# Side-chain swaps in a minibinder against a MobC family protein

The starting design was an 80-residue minibinder that laid its second and third helices, with nearby loops, along helices of its target, a MobC family plasmid mobilization relaxosome protein from Bacillota.

Target sequence: MIKIEKNKRLICRVSEKEYEKFEKLVEKSKLTKSEFMRKSILKKKIIVIEDIKDLTIELRRIGNNLNQLTRAVNAVEVKEIRELKEIKENLSITFDEVIKALEKVNK

Starting binder: MSERAKRVLRAMERLEKKKPDEISPEDIADLREIFDFPLDNIDAAIAALAANPDAKLSGSPAGDFLESFGAYFKLLAEQQ

All structures and effects on binding were computed predictions, not measurements. Each trial made swaps in the template, the best design up to that point. Swapped residues belong to the binder, and their contact partners to the target.

## Trial 1: F35T + F73M

Binder F35, in helix 2, lay against target F95, V98 and I99, while F73, in helix 3, met L59 and I62. Relative to the template, predicted affinity was lowered. No reliable pose emerged. Both rings had covered hydrophobic surface, which smaller side chains probably covered less well.

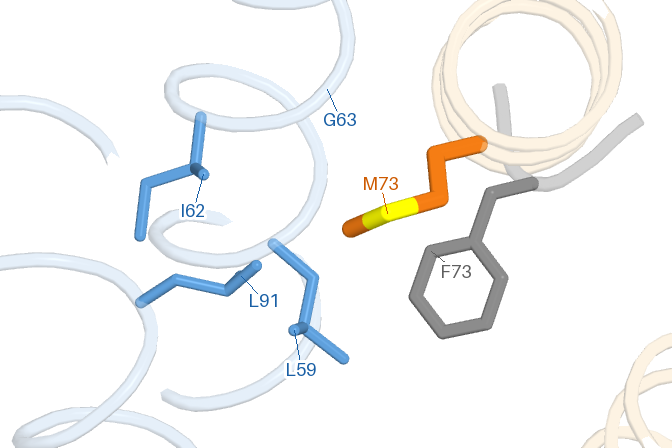
F73M near target L59, I62, G63 and L91, with the old side chain gray, the new one orange and target residues blue. The close-ups each come from a single predicted structure, whose polar contacts are dashed; a bond that most other predictions lack is treated as absent in the text.

## Trial 2: E67D + F69Y

In helix 3, E67 touched target T70 and F69 touched L66. With both swaps in place, modelled binding stayed about level, and the template was kept. The shorter D67 had no lasting contact and Y69 only grazed L66. New contacts from binder P20 and I42 may have compensated.

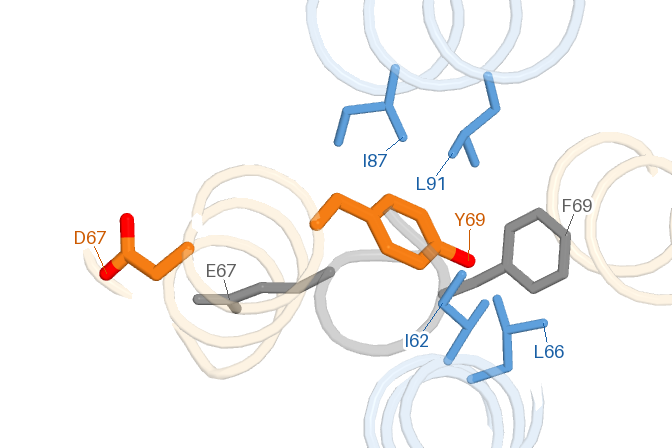
E67D and F69Y near target I62, L66, I87 and L91, with the old binder laid onto the new pose.

## Trial 3: P20L + D21S + L76W + Q79N

Loop residue P20 rested on target I52 and L55, while D21 and the helix 3 residues L76 and Q79 had no regular partners. The variant complex was predicted to bind more tightly, and this design became the template.

In a shifted pose, L20 also reached target L59 and L102 and made a backbone hydrogen bond to N106. W76 met L59, S21 brushed I52 and N106, and N79 stayed free. Broader hydrophobic coverage by L20 and W76 was a plausible cause, although no swap was tested alone.

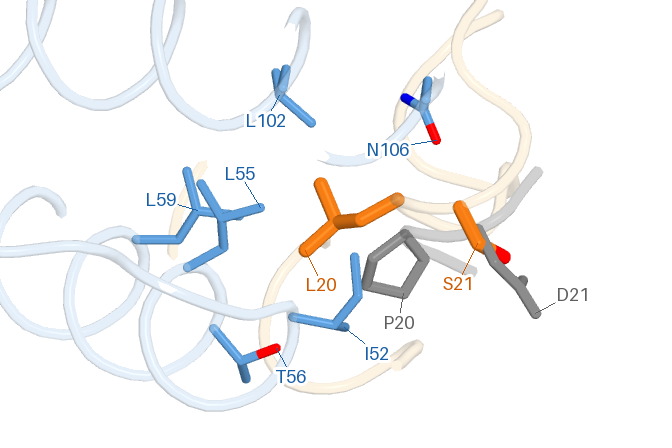
P20L and D21S near target I52, L55, L59, L102 and N106.

## Trial 4: I46D + L57M + A77V

I46, in helix 2, contacted target I81, L84 and K85. Loop residue L57 met V73, and A77, in helix 3, met L59 and R60. The variant engaged the target less strongly in the prediction.

The pose moved, taking V77 to target I49 and I52 and pulling binder L20 off L55, L59 and L102. M57 added T70 and a backbone hydrogen bond to N74, but D46 hardly reached its former partners. A carboxylate probably suited that largely nonpolar patch poorly.

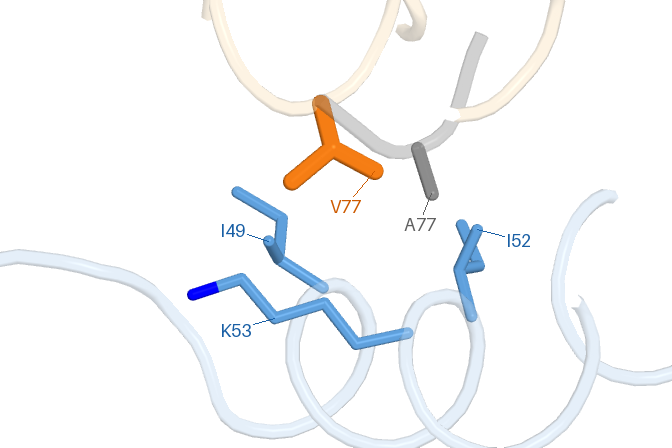
A77V near target I49, I52 and K53, with the old binder laid onto the new pose.

## Trial 5: L20E + R32V + F35Y + E78M

L20 sat among target leucines, and R32, in helix 2, touched I99 and formed a salt bridge with E103. F35 covered the F95 patch, while E78, in helix 3, skimmed R60. Computed affinity was sharply lowered, and the binder could not be placed with confidence. Putting charge among leucines while removing a salt bridge offered a likely explanation.

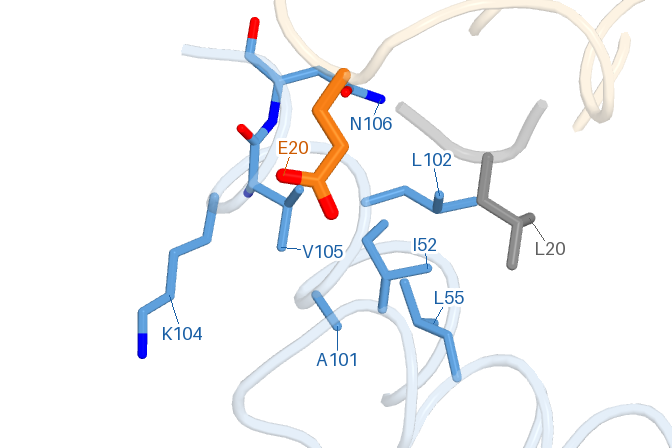
L20E near target I52, L55, L102 and N106, with the variant laid onto the template's pose.

## Trial 6: F35Y + L39Q + E78W

F35 and its helix 2 neighbour L39 shared target F95, with L39 also touching K88, L91 and S92. E78 lay just within reach of R60. With these swaps in place, predicted binding fell.

The binder shifted: Y35 met target L55, L91, T94 and F95, Q39 kept only K88 and L91, and W78 found no stable partner. The added hydroxyl and amide may have been unwelcome on this greasy surface.

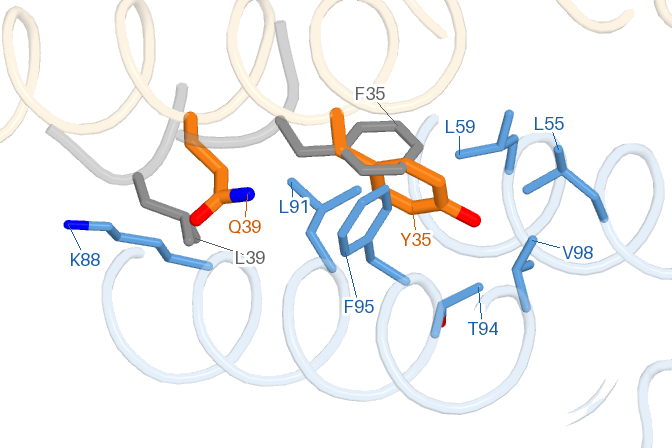
F35Y and L39Q near target L55, K88, L91, T94 and F95.

## Trial 7: R32M + L57D + F69E

R32 contacted target I99 and E103, L57 leaned on V73, and F69 lightly touched L66. The resulting complex was expected to bind less tightly than the template.

M32 kept I99 but lost the salt bridge, D57 left V73, and E69 disengaged. The pose changed, with binder E16 now pairing with target R60 and L20 leaving its leucine partners. Acids facing nonpolar side chains probably contributed to the loss.

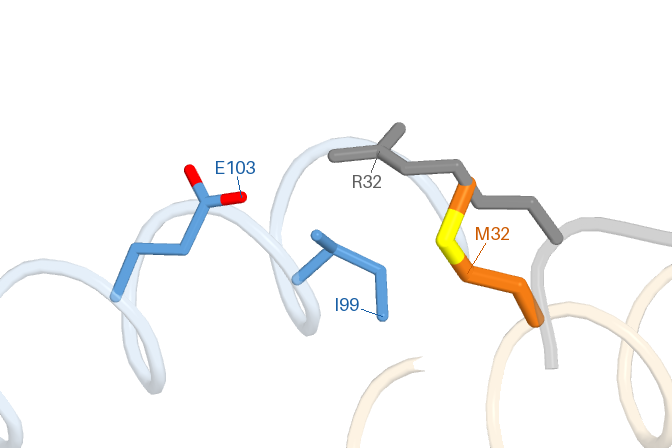
R32M beside target I99 and E103.

## Trial 8: L20G + G63Y

L20 nestled against target I52, L55, L59 and L102, while G63, in helix 3, scarcely reached T70. As modelled, the variant engaged the target less strongly.

Y63 lay against T70 and hydrogen bonded to N74, but G20 made only glancing contacts. Losing the leucine side chain, and perhaps loosening the loop, seemingly outweighed anything the tyrosine added.

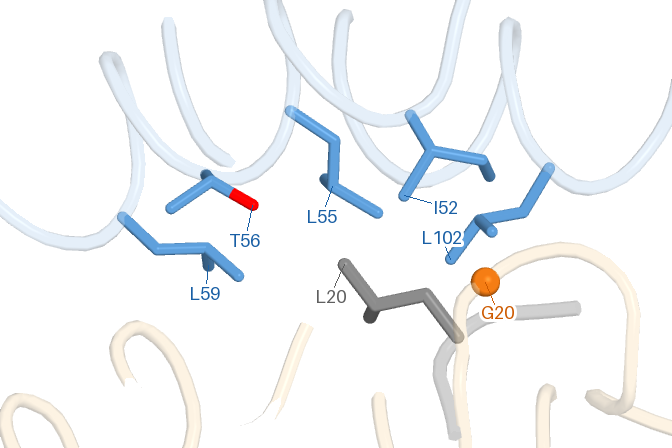
L20G near target I52, L55, L59 and L102.

## Trial 9: D43Q + G63V

D43, in helix 2, formed a salt bridge with target K88, and G63 grazed T70. Predicted affinity was raised, and both swaps entered the template.

Q43 stayed against K88 without the charge pair, while V63 reached target V73. Valine may have helped by adding nonpolar contact and replacing a flexible glycine within a helix. The salt bridge appeared dispensable in this combination.

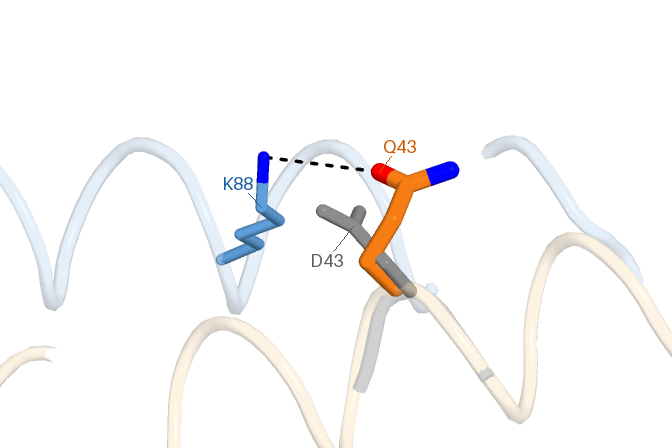
D43Q beside target K88.

## Trial 10: R32S + I46V

R32 met target I99 and E103, and I46, further along helix 2, met L84 and K85. With both shortened, computed binding fell steeply. No dependable pose remained. Trimming widely spaced contacts may have loosened the whole helix, though the cost of each swap could not be separated.

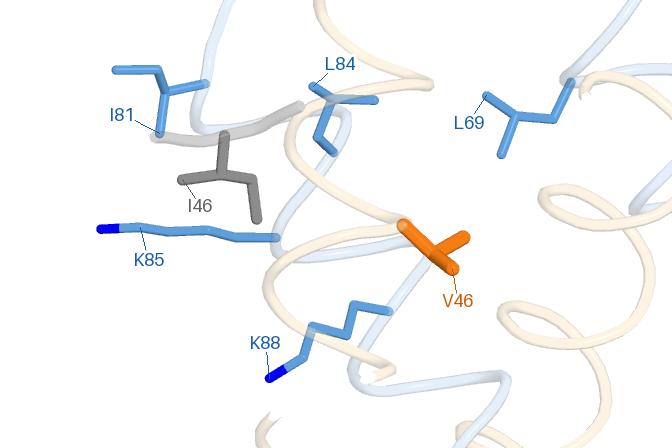
I46V near target I81, L84 and K85, with the variant laid onto the template's pose.

## Trial 11: S21D + Q43E + V63G + F69M

S21 brushed target I52 and V105, Q43 lay against K88, V63 met V73, and F69 skimmed L66. This complex was predicted to bind far less tightly.

E43 restored the salt bridge to K88, but G63 lost V73, D21 had no persistent contact, and M69 remained marginal. Binder I23 also slipped off target L102, and I42 off L84. Reduced nonpolar contact probably mattered, though it did not clearly explain so large a drop.

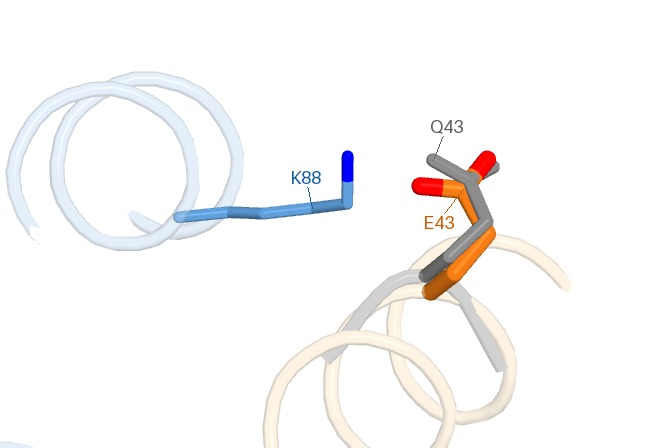
Q43E beside target K88.

## Trial 12: I23Y + I42N

Loop residue I23 touched target L102 and hydrogen bonded through the backbone to N106. I42, in helix 2, sat among L69, L84 and K88. The variant engaged the target far less strongly in the calculation, which gave no trustworthy pose. Polar asparagine was probably a poor fit between leucines, and tyrosine may have crowded the loop.

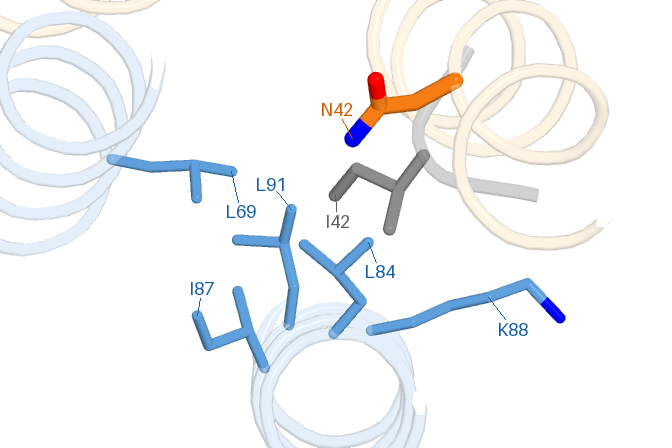
I42N near target L69, L84 and K88, with the variant laid onto the template's pose.

## Trial 13: I42E + I46L

I42 and I46, a helical turn apart, shared target L84, with I42 also meeting L69 and K88, and I46 meeting K85. Expected affinity was greatly lowered, and the binder's placement was uncertain. Burying a charge at position 42 was a likely penalty despite the nearby target lysine, although altered branching at 46 could also have contributed.

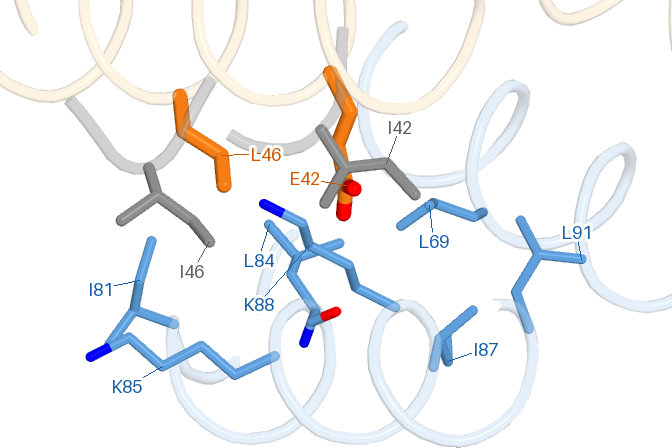
I42E and I46L near target L69, L84, K85 and K88.

## Trial 14: I23L + F69I

I23 contacted target L102 and N106, while F69 made only faint contact with L66. With these swaps in place, predicted binding rose, and the variant became the template.

L23 kept the old contacts, I69 settled against L66, and binder E22 gained a backbone hydrogen bond to target N106. Reshaping side chains while keeping them hydrophobic seemingly refined the fit, even though binder F73 left target F95 and A77 left L59.

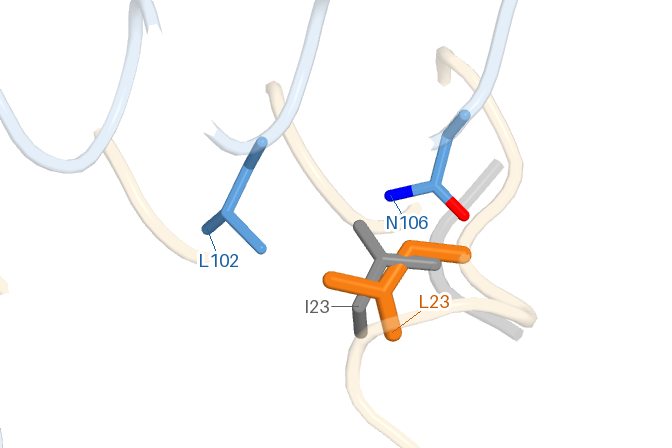
I23L beside target L102 and N106.

## Trial 15: P38A + A45V + S60T

Within helix 2, P38 rested on target F95 and A45 grazed L84. Loop residue S60 had no regular partner. The new complex was computed to bind more tightly, so these swaps were carried forward.

A38 kept F95, V45 reached V73, and T60 stayed free. Binder L49 gained target V78, while I42 lost L84, among other adjustments. Removing proline may have steadied the helix, and valine may have extended its hydrophobic face.

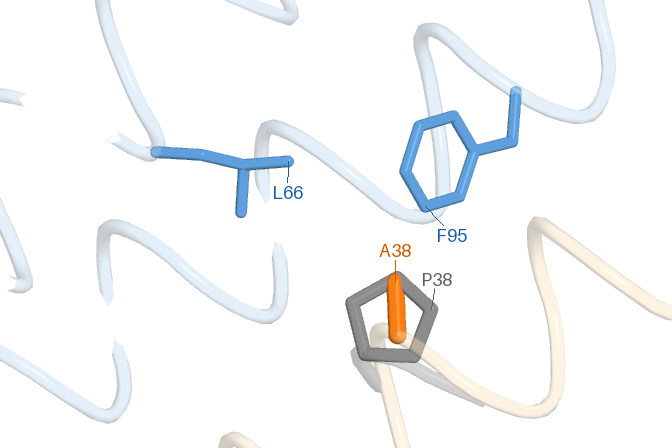
P38A near target L66 and F95.

## Trial 16: S21D + E22L + E67M + K74E

In the loop, S21 touched target I52 and E22 made its backbone bond to N106. In helix 3, E67 met T70 and hydrogen bonded to N74, while K74 lay over G63. The variant was predicted to engage the target about as strongly as the template, which was retained.

The loop contacts survived, M67 kept T70 but lost its hydrogen bond, and E74 gained one to target N67. These changes may have cancelled out.

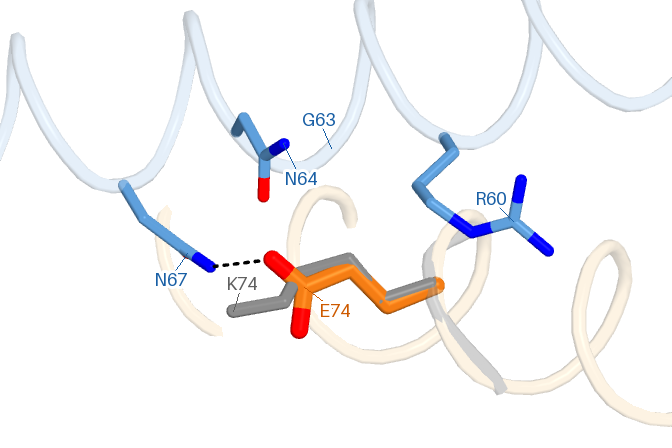
K74E near target R60, G63, N64 and N67.

## Trial 17: L23F + I46L + E67R

L23 contacted target L102 and N106, I46 met L84 and K85, and E67 met T70 and N74. Relative to the template, modelled affinity was lowered.

F23 and L46 kept their partners, but R67 only brushed N67, T70 and N74. Binder E22 and Q43 lost their hydrogen bonds to target N106 and K88, respectively. The new shapes perhaps disturbed their neighbours, but no single cause stood out.

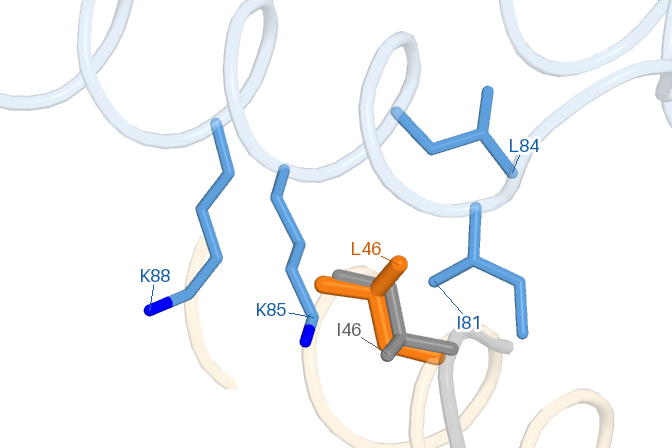
I46L near target I81, L84, K85 and K88.

## The final design

The best design came from trial 15 and was predicted to bind far better than the start. It carried P20L + D21S + I23L + P38A + D43Q + A45V + S60T + G63V + F69I + L76W + Q79N.

Final binder: MSERAKRVLRAMERLEKKKLSELSPEDIADLREIFDFALDNIQAVIAALAANPDAKLSGTPAVDFLESIGAYFKLWAENQ

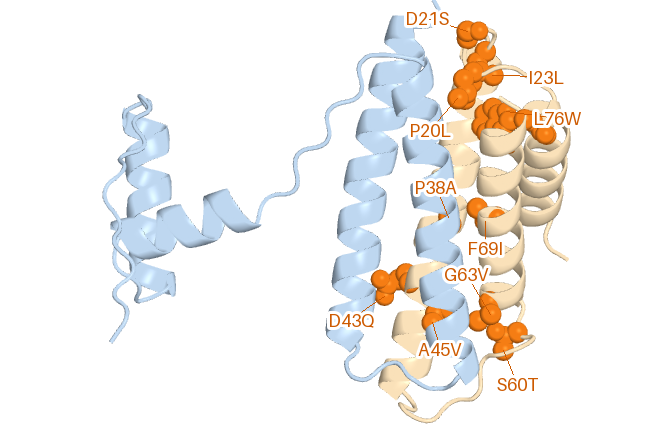
The final complex, with the target pale blue, the binder pale orange and side chains that differ from the start as orange spheres.

## What this target wants

The predictions favored a long hydrophobic face, although grouped swaps left each position's role an inference. In the binder's loop, they favored leucines at 20 and 23 against target L55, L59 and L102, with backbone hydrogen bonds to N106. On helix 2, F35, A38 and L39 covered the region around target F95, I42 and I46 covered L69 and L84, and V45 met V73. On helix 3, the preferred design placed V63 near target T70, I69 against L66, and aromatic F73 and W76 over L59.

Among polar binder residues, the predictions favored keeping R32 beside target I99 and a neutral Q43 beside K88, where a salt bridge was not required. They disfavored combinations that put charged or polar groups at binder positions 20, 35, 39, 42, 46 or 57, or removed the side chain at 20. Even conservative replacements of I46 appeared only in designs with weaker predicted binding.